# Side-chain substitutions in a minibinder against ribosomal protein uL23

The target was the large ribosomal subunit protein uL23 from Bacteroidota.

Target sequence: MSTLKKPIVTEKATGLNEKGQYVFEVERTANKVQIKKEIEQIYGVTVTGISTIRTNGKLKSKSTKTGQVTGRRPHGKKAVVTVKEGDVIDFYNGI

Starting binder sequence: DDDDEDLIILRYLYRLAKKYRNRPNGKKVMRKIRRIVERFIRERGVRNRRERRIVRKIERIIRKA

Here is the predicted structure of the unmutated complex.
């Protein structure tokens, strides 16, 4: 089972990237040890720090031919991961 | 969605290249950046003028390092 889902790529997040900090979406049940291990294995970097943040789901609606369907995005978890200076996360890895 | 993410990533790579081009470990960082840019080109393609411009800027820095 993979605990690491995907990196978060937004303009706000890239400010952190310049400081060696990266935001990832992770499984709600993920712990810091698992997250660190997977990031180091997948991206070939050294992780020097991890913080986790629980996120709230957002209310979403979509139209269908039979009416409006509303669902809430599940609650999730984000990890802010600090990597060693000189290490680079490849956002295209795993394609 | 993916178009905006590509530009965000490319700008990040450009800033990173500028940051490390005069550092002792700069050549190692440039090789990593080059590999990522090559993967971007192979996987997604350069789809517009903005992406092409940024890619050219990154490549120029890498060539000089």
């Amino acid at each position: 089972m993979s605990t690491l889902k995907k990196p978060i790529v937004t303009e706000k997040a890239t400010g952190l990237n310049e400081k060696g900090q990266y935001v990832f979406e992770v499984e709600r049940t993920a712990n810091k040890v698992q997250i660190k291990k997977e990031i180091e294995q997948i991206y070939g970097v050294t992780v020097t720090g991890i913080s986790t943040i629980r996120t709230n789901g957002k209310l979403k609606s979509k139209s269908t031919k039979t009416g409006q369907v509303t669902g809430r995005r599940p609650h999730g978890k984000k990890a802010v991961v600090t990597v060693k200076e000189g290490d680079v996360i490849d956002f295209y890895n795993g394609i | 969605d993916d178009d905006d993410e590509d530009l965000i990533i490319l700008r990040y790579l450009y800033r990173l290249a500028k940051k490390y081009r005069n550092r002792p470990n700069g050549k190692k960082v440039m090789r990593k950046i080059r590999r990522i840019v090559e993967r971007f080109i192979r996987e997604r393609g350069v789809r517009n003028r903005r992406e092409r411009r940024i890619v050219r800027k990154i490549e120029r820095i890498i060539r000089k390092a």

All structures and effects on binding described here were computed, not measured.

## 1. Position 12

Changing binder tyrosine 12 to phenylalanine was expected to help. The tyrosine, on the first helix, had rested against target Asn17, Tyr22 and Phe91 and hydrogen-bonded to Tyr22. Phenylalanine gave up that bond but kept the packing and added target Glu18, suggesting that the ring mattered more than its hydroxyl. This variant became the working design.

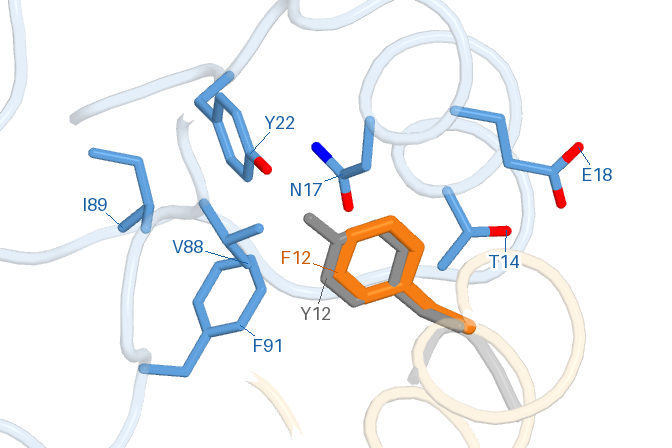
Tyrosine 12 to phenylalanine near target Asn17, Tyr22 and Phe91, with the old side chain gray, the new one orange and target residues blue. Dashes in these pictures mark polar contacts in a single prediction; only those that persist from model to model count as bonds in the text.

## 2. Positions 8, 16 and 44

With isoleucine 8 to tryptophan, leucine 16 to valine and arginine 44 to asparagine, the binder came out far behind in the prediction. Its Ile8 had lain along target Val9, Thr10 and Glu11, Leu16 against Val88, and Arg44 against Tyr92. The variant could not be placed reliably and was dropped. Crowding by tryptophan or lost reach from the shorter residues may have been responsible.

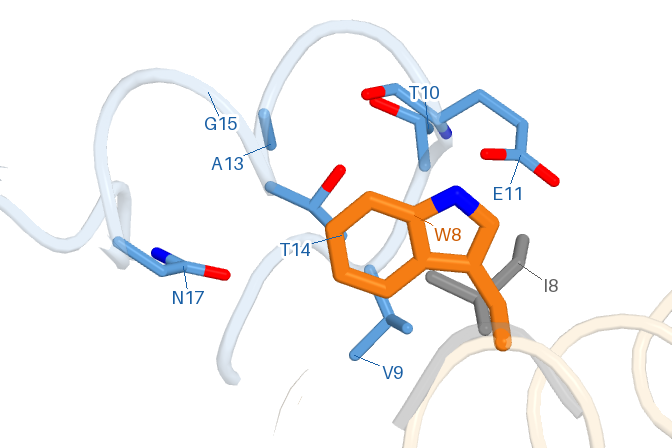
Isoleucine 8 to tryptophan, overlaid on the earlier pose beside target Val9, Thr10 and Glu11.

## 3. Position 36

The variant carrying isoleucine 36 to threonine was predicted to bind far worse. Binder Ile36, on the second helix, had contacted target Val88, Asp90 and Tyr92. No dependable complex emerged with threonine, whose smaller, polar side chain may have covered this patch too poorly. Isoleucine stayed.

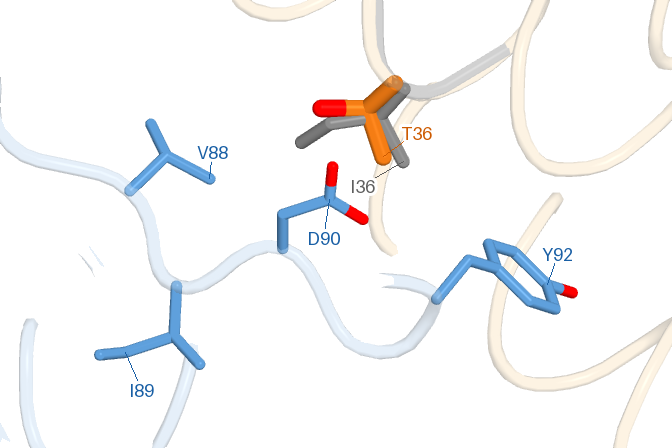
Isoleucine 36 to threonine, superimposed on the earlier pose near target Val88, Asp90 and Tyr92.

## 4. Position 36

Changing isoleucine 36 to tyrosine was expected to hurt greatly. Again the binding arrangement was uncertain, and the substitution was discarded. A large ring may not have fitted where isoleucine met target Val88, Asp90 and Tyr92, which with the previous step suggested a need for a medium-sized nonpolar residue.

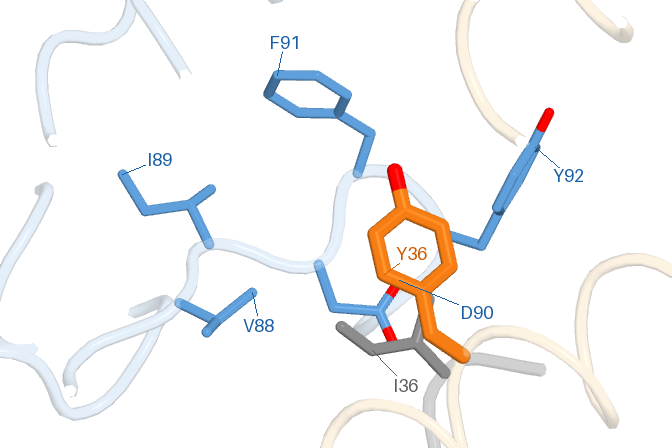
Isoleucine 36 to tyrosine beside target Val88, Asp90 and Tyr92.

## 5. Positions 12, 15 and 29

This step combined phenylalanine 12 to tyrosine, arginine 15 to tyrosine and valine 29 to tyrosine, and the result was expected to be a much weaker binder. Binder Arg15 had formed a salt bridge with target Glu18 and a hydrogen bond to Thr14, while binder Val29 sat against target Gly86. The variant had no trustworthy placement and was rejected. The lost charge, added bulk at position 29 and restored hydroxyl at position 12 could each have contributed.

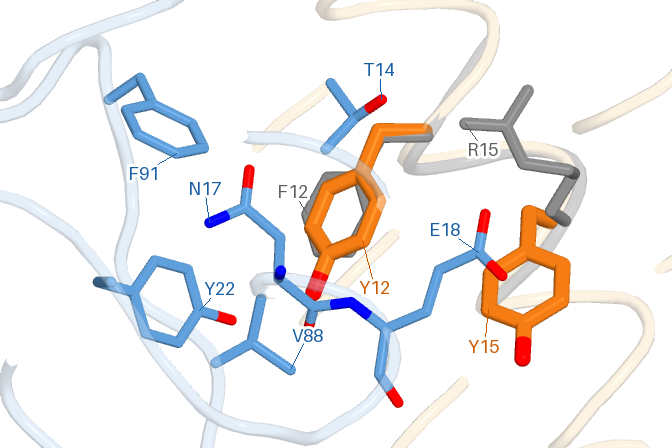
Phenylalanine 12 to tyrosine and arginine 15 to tyrosine, overlaid on the earlier pose near target Thr14, Glu18 and Tyr22.

## 6. Positions 21, 25 and 43

Together, arginine 21 to isoleucine, asparagine 25 to leucine and glutamate 43 to isoleucine came out far ahead in the prediction. In the binder's loop, Asn25 had only grazed target Glu85 and Gly86, whereas leucine settled against Glu85. Binder Ile43 likewise packed against target Ile95, which glutamate had scarcely reached. Position 21 made no lasting contact in either form.

Nearby, binder Tyr20 gained a hydrogen bond to target Glu85. Binder Lys28 took over the salt bridge to target Asp87 from Lys32, which also exchanged its hydrogen bond to target Gly86 for packing. Added nonpolar contact plausibly helped, although no substitution could be credited from this step alone. All three entered the working design.

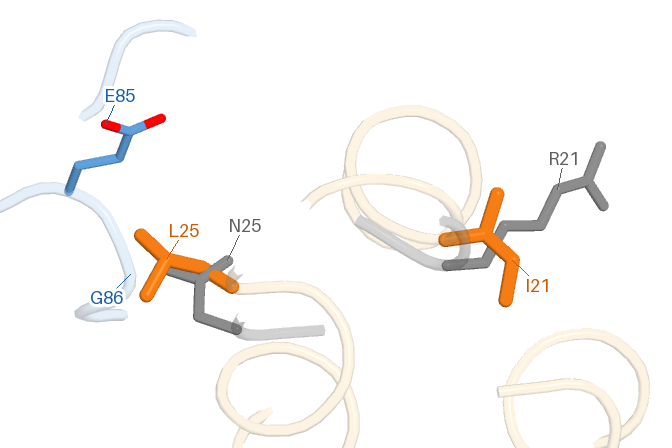
Asparagine 25 to leucine and arginine 21 to isoleucine, with target Glu85 and Gly86.

## 7. Positions 12, 36 and 43

A variant with phenylalanine 12 to tyrosine, isoleucine 36 to threonine and isoleucine 43 to valine was predicted to bind worse. Binder Tyr12 and Thr36 made hydrogen bonds to target Tyr22 and Asp90, respectively, but both lost contact with Val88. Binder Val43 still reached target Ile95. The new bonds apparently did not repay the lost hydrophobic packing, and the working design was unchanged.

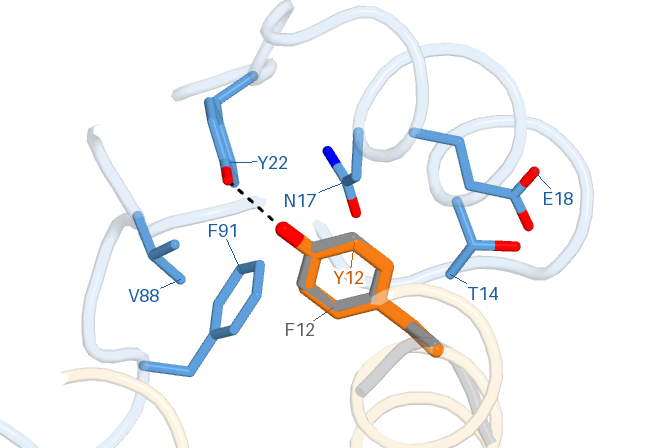
Phenylalanine 12 to tyrosine among target Tyr22, Val88 and Phe91.

## 8. Position 25

Changing leucine 25 to alanine was expected to hurt. Alanine no longer reached target Glu85, and binder Tyr20 lost its hydrogen bond to that residue. Leucine was retained, its longer side chain seemingly both supplying contact and steadying its neighbours.

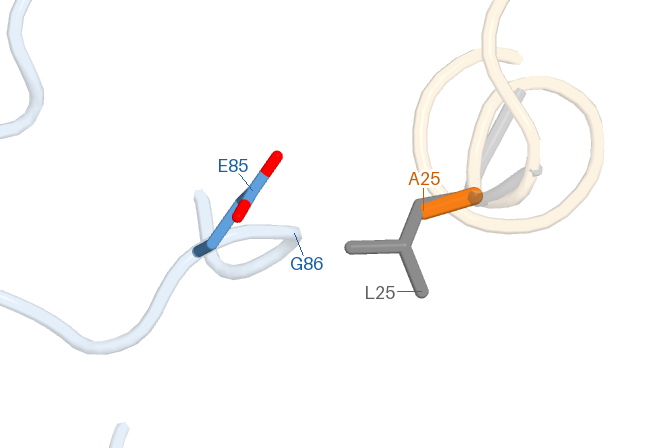
Leucine 25 to alanine beside target Glu85 and Gly86.

## 9. Position 40

The substitution of phenylalanine 40 to proline came out far behind in the prediction. The ring's contact with target Tyr92 disappeared, and binder Lys32, Ile36 and Ile43 lost their packing against target Gly86, Val88 and Ile95, respectively. Proline cannot donate a backbone hydrogen bond, so these scattered losses probably reflected a disturbed second helix. It was not kept.

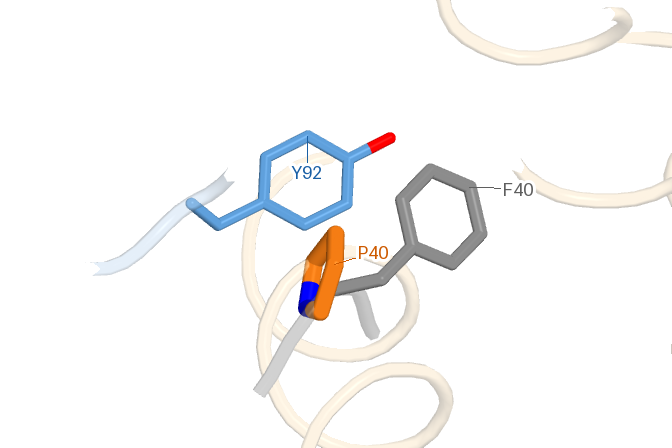
Phenylalanine 40 to proline next to target Tyr92.

## 10. Positions 5 and 40

With glutamate 5 to phenylalanine and phenylalanine 40 to lysine, the design was expected to be a stronger binder. Binder Glu5 had touched target Val9, while Phe5 spanned Val9 and Tyr92, a nonpolar surface suited to a ring. Binder Lys40 maintained the contact with target Tyr92, presumably through its long hydrocarbon stem. Their contributions were not separated, and both were carried forward.

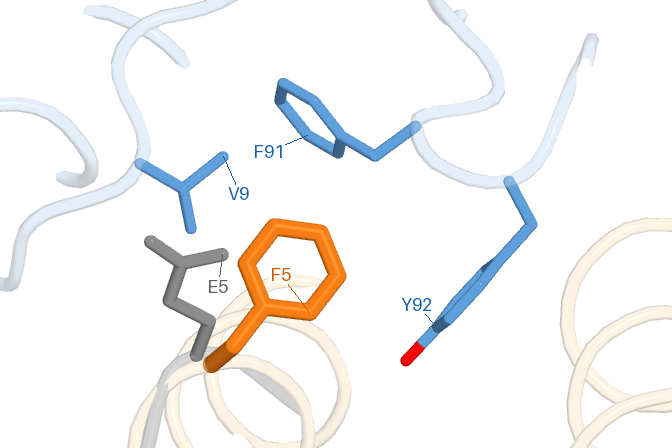
Glutamate 5 to phenylalanine near target Val9, Phe91 and Tyr92.

## 11. Position 32

Changing lysine 32 to asparagine gave a design predicted to bind better. Lysine had lain across target Gly86, Asp87 and Val88. Asparagine kept the Val88 contact and hydrogen-bonded to the Gly86 backbone, its short amide apparently well placed for this target loop. It joined the working design.

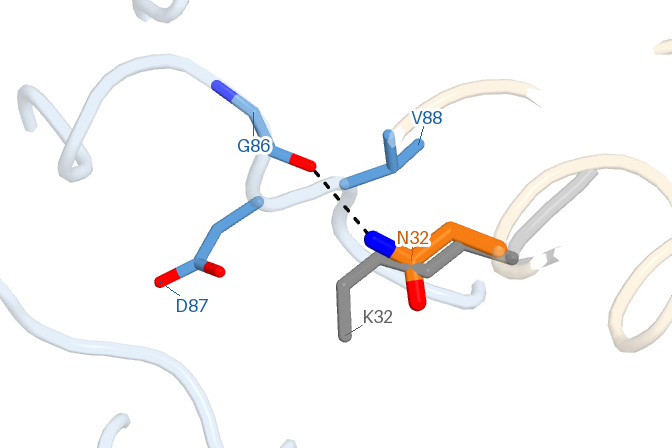
Lysine 32 to asparagine alongside target Gly86, Asp87 and Val88.

## 12. Position 12

The change of phenylalanine 12 to methionine came out behind in the prediction. Methionine still met target Thr14, Asn17 and Phe91 but lost Glu18, Tyr22 and Val88. A slender, flexible chain seemed unable to cover the same surface as the ring, which was retained.

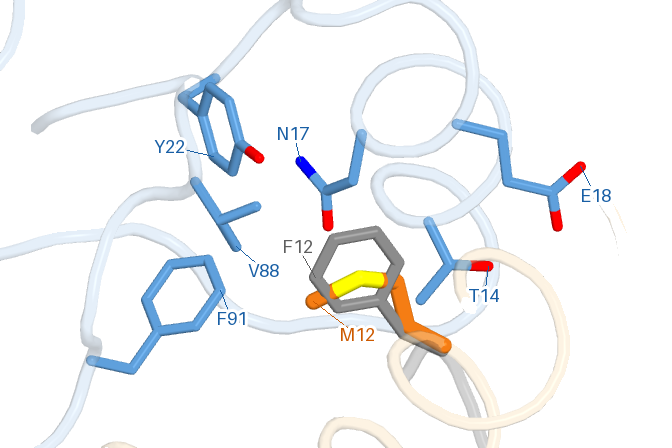
Phenylalanine 12 to methionine among target Thr14, Asn17, Tyr22 and Phe91.

## 13. Position 8

Changing isoleucine 8 to leucine left predicted binding about the same. Both isomers contacted target Val9, Thr10 and Glu11. Binder Ile9 lost its contact with target Val9, and Arg11 its salt bridge to Glu11, while binder Ile43 recovered a lapsed contact with target Ile95. These shifts may have offset one another, and isoleucine stayed.

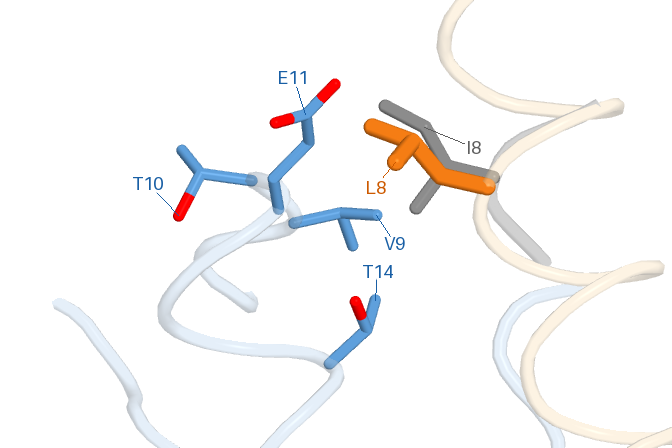
Isoleucine 8 to leucine beside target Val9, Thr10 and Glu11.

## 14. Position 4

The substitution of aspartate 4 to glutamate was expected to make little difference. Aspartate had no persistent partner, and glutamate brought its negative charge near target Glu11. Any repulsion appeared minor, but the substitution was not adopted.

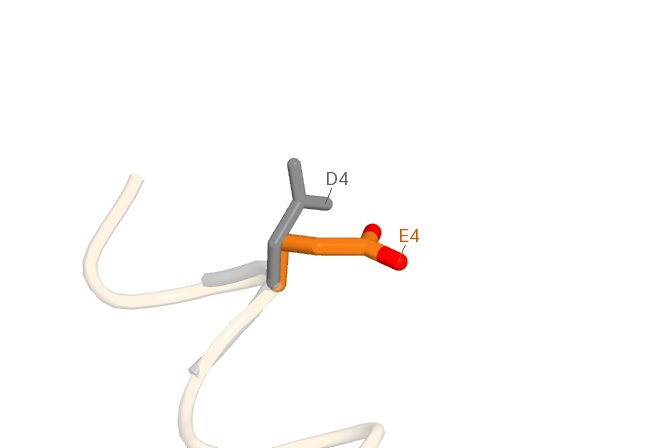
Aspartate 4 to glutamate, with no target residue near enough to be drawn.

## 15. Position 55

With valine 55 to isoleucine, the binder came out about level in the prediction. Neither side chain at this third-helix position engaged the target steadily, and the working design kept valine.

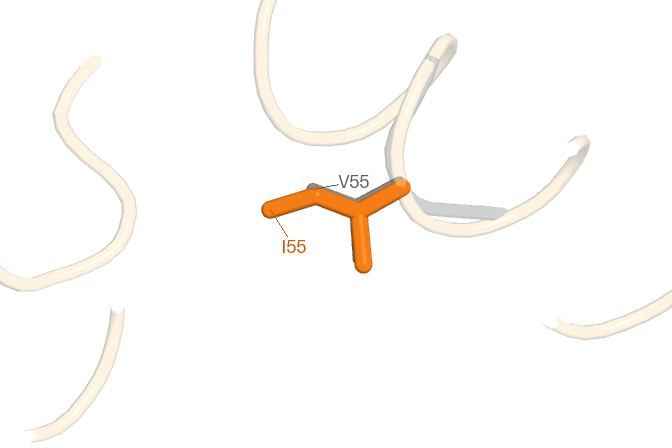
Valine 55 to isoleucine, with no target residue close enough to show.

## 16. Position 16

The variant bearing leucine 16 to lysine was expected to be a weaker binder. Lysine still touched target Val88, but binder Phe12 lost contact with target Thr14, and binder Lys19 lost its hydrogen bond to the target's Glu18 backbone. A charge beside this nonpolar patch may have unsettled the neighbours, and leucine was kept.

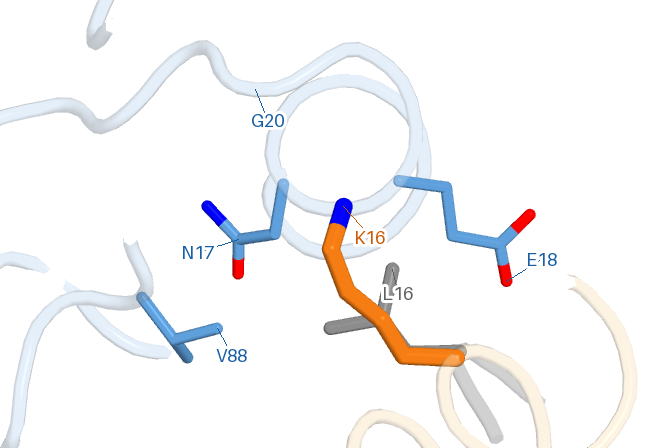
Leucine 16 to lysine near target Asn17, Glu18 and Val88.

## The resulting design and the target's preferences

The best design carried the substitutions from steps 1, 6, 10 and 11, and was predicted to bind far better than the starting binder, with a confidently modelled interface.

Final binder sequence: DDDDFDLIILRFLYRLAKKYINRPLGKKVMRNIRRIVERKIRIRGVRNRRERRIVRKIERIIRKA

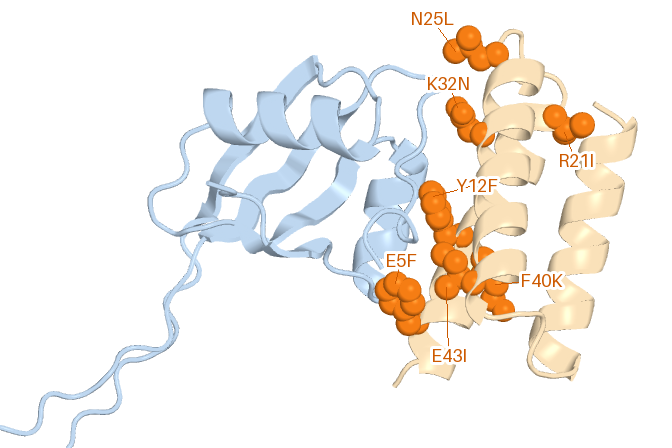
The whole final complex, with the target pale blue, the binder pale orange and side chains that differ from the start as orange spheres.

The predictions favored a nonpolar centre spread across the binder's first two helices. Position 12 did best as phenylalanine, covering target Tyr22, Val88 and Phe91, and position 36 as isoleucine, spanning target Val88 to Tyr92. Leucine suited position 16 against target Val88 and position 25 against Glu85, while position 8 accepted isoleucine or leucine. Binder Phe5 and Ile9 covered target Val9 and Tyr92, and lysine served at position 40 when paired with Phe5.

Around this centre, the favored design placed a short amide at position 32 against the target's Gly86 backbone. Binder Asp6, Lys19 and Tyr20 supplied further hydrogen bonds, and its positive Arg11, Arg15, Lys28 and Arg39 paired with target Glu11, Glu18, Asp87 and Asp90, respectively, although none of these was substituted alone. The predictions disfavored proline at position 40, tyrosine or methionine at 12, threonine or tyrosine at 36, lysine at 16 and alanine at 25.